Scientist: A tyrosine on a helix of the target meets two methionines and an arginine from our starting minibinder. The target is SarT, an HTH-type transcriptional regulator from Staphylococcus aureus.

Its sequence is: MNDLKSKSNIKLMKRVLTTYELRKYLKKYFCLTLDNYLVLAYLDVFKNDEGKYFMRDIISYIGIDQSRIVKSVKELSKKGYLNKCRDPHDSRNVIIVVSVKQHNYIKNLLSEININET

The 74-residue binder starts as: SLRERLMMMMAPLRKRLEKLMKEDSEQQERRAQESPEERRRNARRAERERERRDREAAPIQAMIQALRRRVAAL

Folding the sequences together gives this model.
């Protein structure tokens, strides 16, 4: 077996295992899925003054199945982290709305997640 | 372990904050549907409801922060 291929596989395997540990940690202590975390992180990283985000931009940036992002946004909306509305110029477009209070809560939550990551 | 117990104690507190945030979000949605006259008429009630939620949230946020400081000190 090629030693370089084996070392690359071990490195990649450890990265994948780290992601599964994060998933367990998020579920146990925060009641969040990994997909929930990715959406919340996007909203913090790409924070803007309007607090409005196109669903399509979130889907495009994260790059996982659209249905998973849509489901995660719905879950987060039910928890109160964000609101949804239709784009008044094109009702097929979903807009995510995050108030200042919601953004501050998201920021604090993500900070807590980062402090305790293994 | 103590770390795990402290972190588990924060979970129900966060759920209480999430409930308050959901109520705030629902109020914002209702007020967005109000006419200008309705908005003026309801302004005092809306402010009282927001103030009540903030008063409820403050001790919960303080408890979470205290638990976070204990975890950080381990």

How do they fit together?

Colleague: Every structure and outcome here comes from a computed prediction, with nothing measured. That tyrosine is SarT's Tyr29, met by Met7, Met8 and Arg14 on the binder's first helix. The helix continues past SarT's Tyr81, Tyr105 and Asn83, while the second helix reaches its Lys101 and Glu112. Each variant is compared with the incumbent, the best design so far.

Scientist: What does Q28S do on the first helix?

Colleague: It ranks about level and is dropped. Gln28 grazes SarT's Asn83 and Ser99, whereas the shorter serine holds no lasting contact. Those light touches seem dispensable.

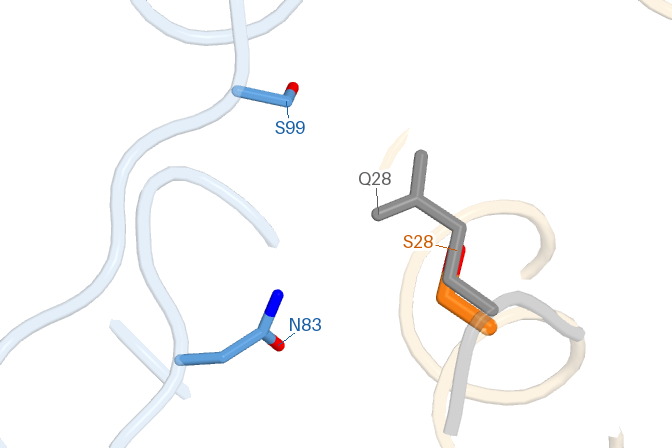
Q28S is shown with the old side chain gray, the new one orange, and SarT's Asn83 and Ser99 blue. These views use one predicted model apiece and draw its polar contacts as dashes; the text follows the consensus of the predictions, so the two can differ.

Scientist: And R68K, on the second helix?

Colleague: That ranks higher and becomes the incumbent. Like arginine, lysine rests against SarT's Glu112, but it adds a hydrogen bond to Ser111. Its flexible chain may place the amine conveniently for that hydroxyl.

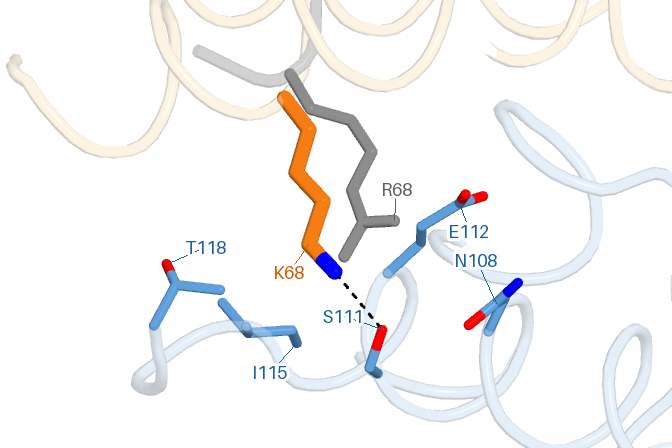
R68K is shown with SarT's Asn108, Ser111, Glu112 and Ile115.

Scientist: What about S25A, on the first helix?

Colleague: The ranking hardly moves, so serine stays. Alanine gives up the hydrogen bond to SarT's Asn83 and only brushes it and Gln102, which suggests the hydroxyl contributes little.

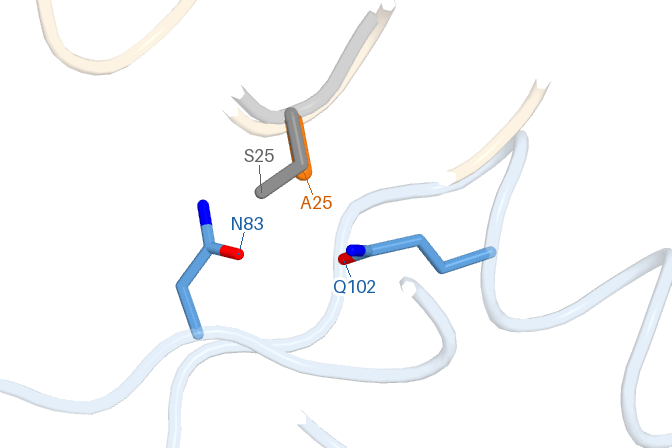
S25A appears beside SarT's Asn83 and Gln102.

Scientist: Suppose two first-helix acids are shortened, with E4D/E29D?

Colleague: The variant roughly ties and is set aside. Both glutamates make only glancing contact in the incumbent. Asp4 forms a salt bridge with SarT's Lys28 and leans on Tyr29 with a hydrogen bond, while the binder's Asp29 bonds to SarT's Asn83. These added contacts leave the tie unexplained.

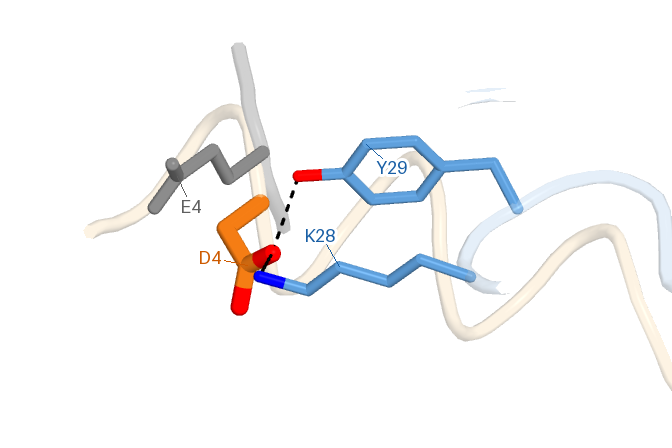
E4D is drawn with SarT's Lys28 and Tyr29.

Scientist: How does K19P/Q27A/A72Q fare?

Colleague: About the same, and none is kept. First-helix positions 19 and 27 have no stable target contact before or after, and Gln72 on the second helix just reaches SarT's Ile115. Proline usually strains a helix, though no net cost shows here.

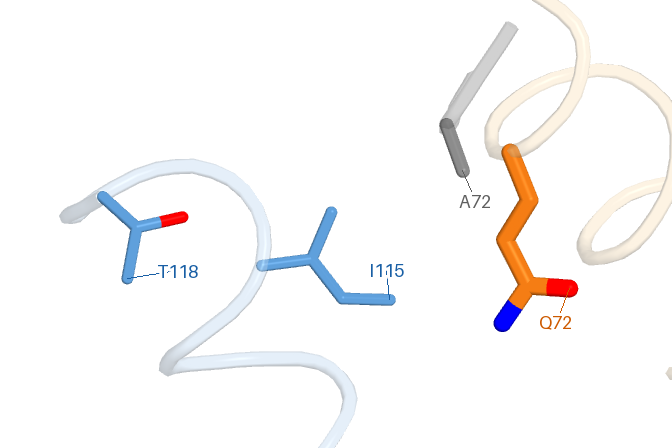
A72Q is shown near SarT's Ile115 and Thr118.

Scientist: And E4D/E47R/R50E?

Colleague: This ranks higher, and all three carry forward. Asp4 again engages SarT's Lys28 and Tyr29, which glutamate only skims. On the second helix, position 47 stays out of contact, and position 50 loses a faint touch with SarT's Lys101. Removing arginine near that lysine might ease repulsion, but no replacement can take sole credit.

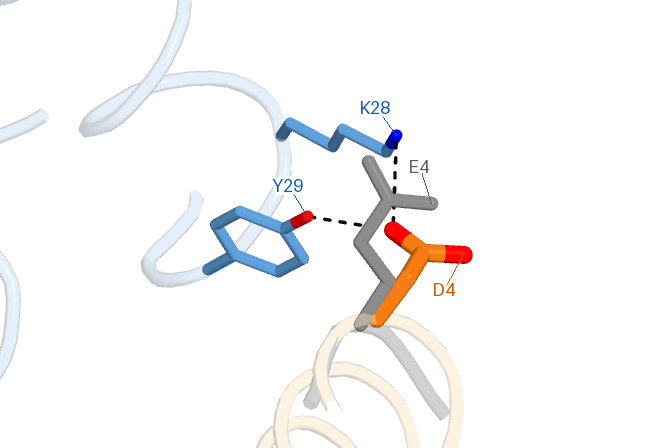
E4D appears with SarT's Lys28 and Tyr29.

Scientist: What does E29D do alone?

Colleague: It ranks higher and joins the incumbent. Aspartate turns a passing touch with SarT's Asn83 into a hydrogen bond, and the binder's Ser25 gains a backbone bond to the same residue. The shorter acid may fit better, though its earlier tie alongside E4D suggests the benefit depends on context.

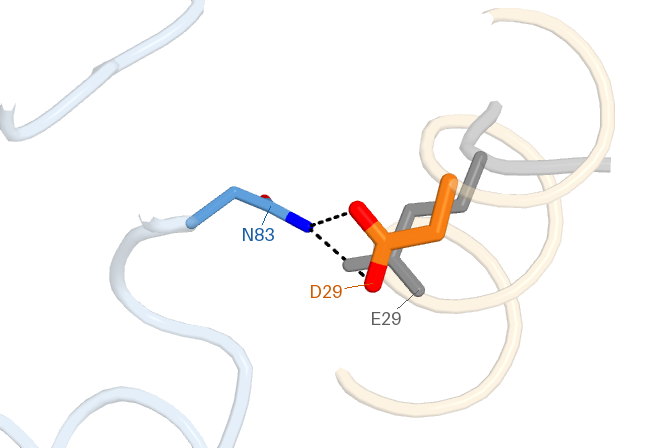
E29D is shown beside SarT's Asn83.

Scientist: How about S25A/Q61L, one on each helix?

Colleague: The pair ranks higher, and both are kept. Ala25 loses the side-chain bond to SarT's Asn83 but retains the backbone one. Leu61, like the glutamine before it, only grazes SarT's Tyr105. The contacts don't explain the gain, although both new residues favor helices and leucine could suit an aromatic neighbor.

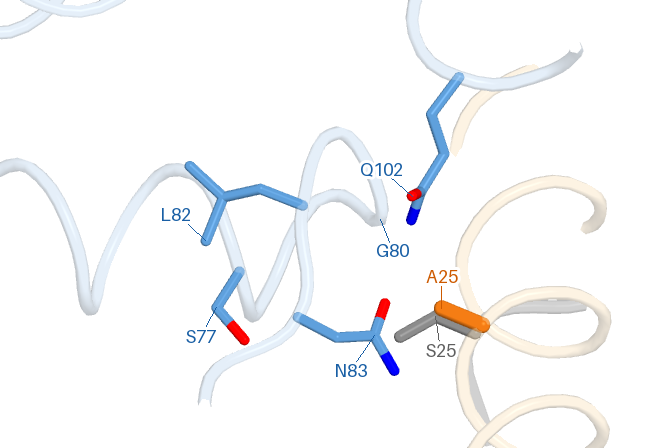
S25A is drawn with SarT's Gly80, Asn83 and Gln102.

Scientist: What happens with I64M, on the second helix?

Colleague: There is no real change in rank, so isoleucine remains. It sits against SarT's Glu112, which methionine scarcely reaches. Elsewhere, the binder's Arg3 gains a bond to SarT's Asn116 while its Leu17 leaves SarT's Tyr105, perhaps an even trade.

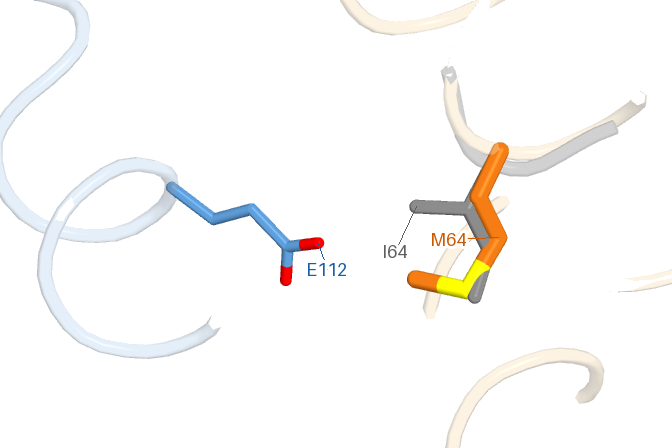
I64M appears next to SarT's Glu112.

Scientist: And Q28L?

Colleague: It ranks alongside the incumbent and isn't adopted. Gln28 by now hydrogen-bonds to SarT's Asn83, whereas leucine merely brushes Asn83, Ser99 and Gln102. That bond appears expendable.

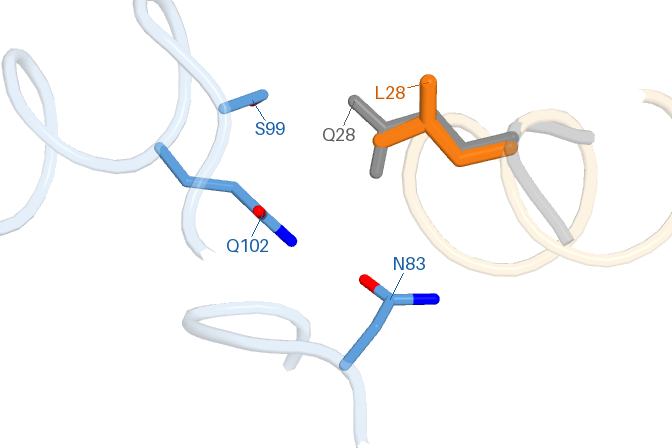
Q28L is shown with SarT's Asn83, Ser99 and Gln102.

Scientist: What if D29E restores the longer acid?

Colleague: The rank holds about steady, and aspartate stays. The hydrogen bond to SarT's Asn83 fades to a light touch without evident cost, so that bond alone cannot readily explain the earlier gain.

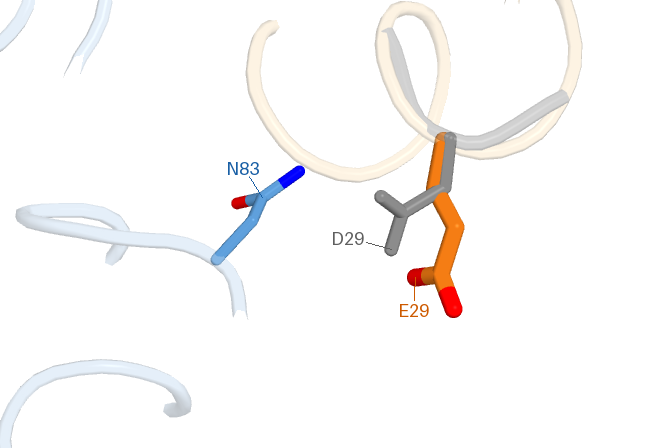
D29E is drawn beside SarT's Asn83.

Scientist: And going back with K68R?

Colleague: It comes out about even, leaving lysine in place. Here arginine also bonds to SarT's Ser111 and lies against Glu112 and Ile115. Either base seems adequate when it reaches that serine.

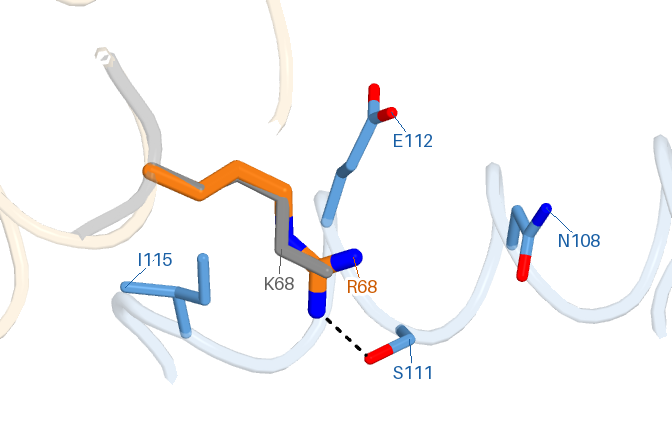
K68R appears among SarT's Asn108, Ser111, Glu112 and Ile115.

Scientist: What about the double reversal D4E/A25S?

Colleague: It ranks much the same, and neither is retained. Glu4 keeps the salt bridge to SarT's Lys28 but loses Tyr29, while Ser25 regains its side-chain bond to SarT's Asn83. The effects could be small or could cancel.

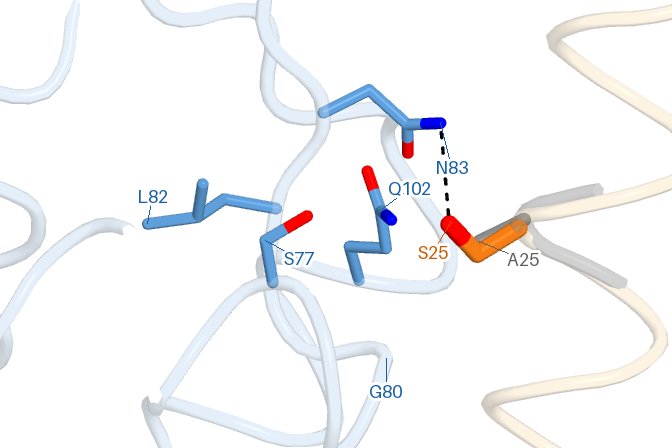
A25S is shown with SarT's Gly80, Asn83 and Gln102.

Scientist: How does M21L/A25T/Q28H do, along the first helix?

Colleague: It ranks far lower and is discarded. Leu21 keeps methionine's contacts with SarT's Gly80, Tyr81 and Tyr105, adding Lys101 and Gln102. However, Thr25 bonds to SarT's Gln102 instead of Asn83, and both His28 and the unchanged Asp29 lack the incumbent's bonds to that asparagine. Branched side chains may shift this stretch of helix, but the blame can't be assigned to one replacement.

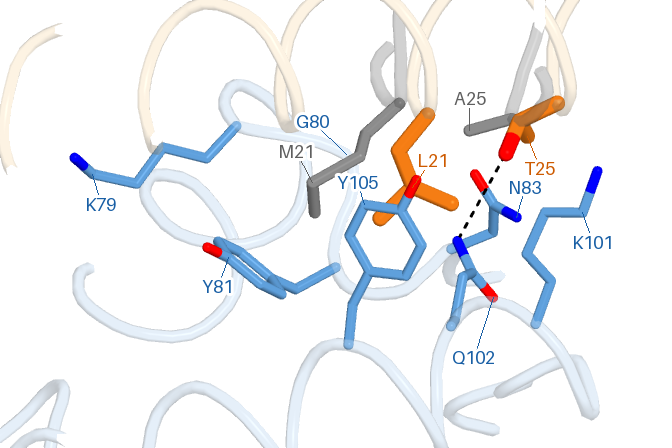
M21L/A25T is drawn with SarT's Gly80, Tyr81, Asn83, Lys101, Gln102 and Tyr105.

Scientist: And A25S by itself?

Colleague: Its rank is essentially unchanged, so alanine stays. Serine adds a side-chain bond to SarT's Asn83 on top of the backbone one. Since this exchange is neutral in both directions, Leu61 probably mattered to the gain from S25A/Q61L.

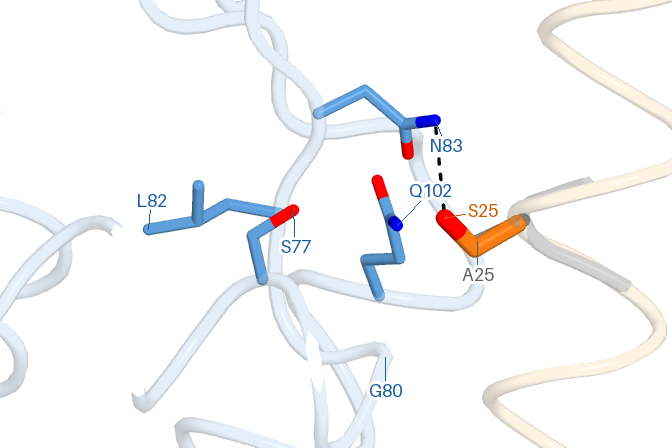
A25S appears near SarT's Gly80, Asn83 and Gln102.

Scientist: What comes of S35T/K68R?

Colleague: A near tie, and the incumbent stands. Position 35, in the binder's loop, has no lasting target contact with either side chain. Arg68 preserves the contacts with SarT's Ser111 and Glu112 but loses Ile115, apparently at little cost.

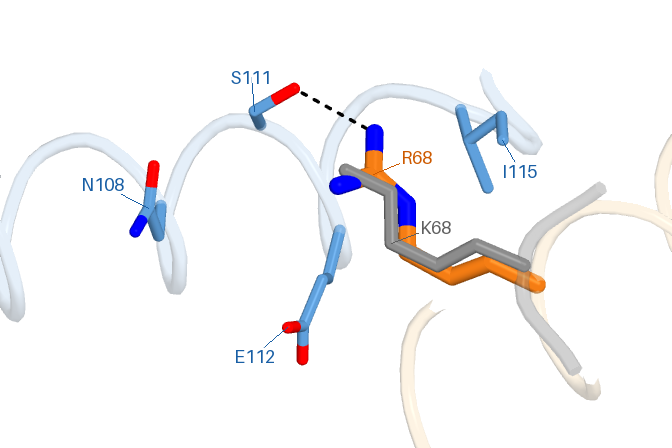
K68R is shown with SarT's Asn108, Ser111, Glu112 and Ile115.

Scientist: And S35T/A72E?

Colleague: That variant ranks slightly higher and takes over. Thr35 remains out of contact, while Glu72 settles against SarT's Ile115, which alanine hardly reaches. Glutamate's longer carbon stem may supply the benefit, though it isn't tested alone. The binder's Arg3 also bonds to SarT's Asn116, but it does so in many tied variants too.

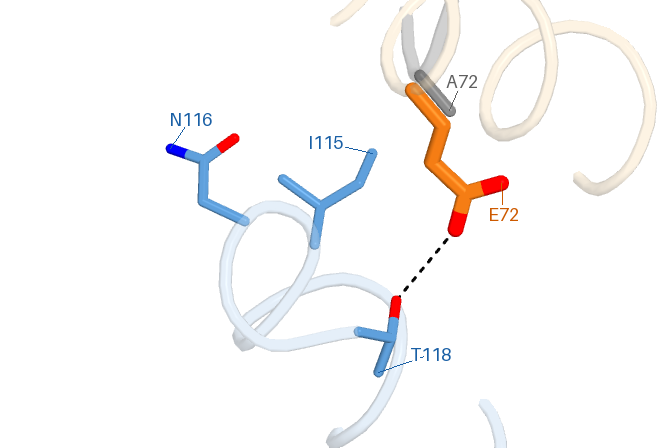
A72E is drawn with SarT's Ile115, Asn116 and Thr118.

Scientist: Which design is best overall?

Colleague: That incumbent, which ranks far higher than the start and has a confidently predicted interface. It carries E4D/S25A/E29D/S35T/E47R/R50E/Q61L/R68K/A72E.

Its sequence is: SLRDRLMMMMAPLRKRLEKLMKEDAEQQDRRAQETPEERRRNARRARREEERRDREAAPILAMIQALKRRVEAL

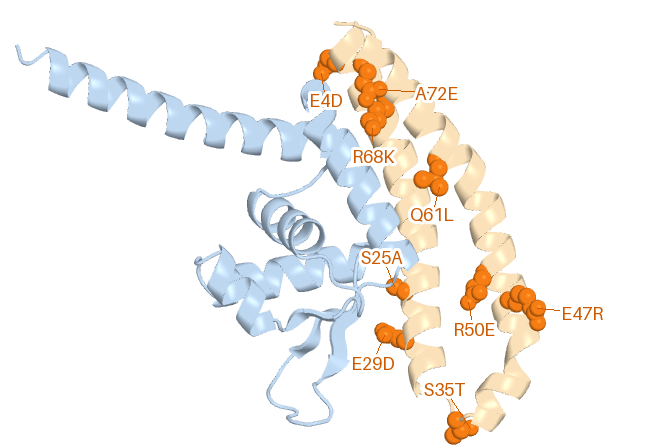
The final complex shows SarT in pale blue and the binder in pale orange, with side chains that differ from the start as orange spheres.

Scientist: So what does SarT want from a binder?

Colleague: The predictions favor nonpolar side chains over its aromatic residues. The binder's Met7 and Met8 cover the patch around SarT's Tyr29, while its Leu17, Met21 and Leu61 gather at SarT's Tyr105. Complementary charges flank them, with the binder's Asp4 at SarT's Lys28, Arg14 at Glu112, and Asp24 and Asp54 at Lys101. Most of these positions are never varied, so their importance is inferred from contacts.

On the second helix, the favored pattern is a long base at 68 reaching SarT's Ser111, perhaps helped by glutamate at 72 against its Ile115. On the first, it is alanine or serine at 25 and acids at 4 and 29, where aspartate is kept but glutamate is tolerated. Individual bonds to SarT's Asn83 can be spared. What the predictions disfavor is the joint change at 21, 25 and 28 that loses those bonds together.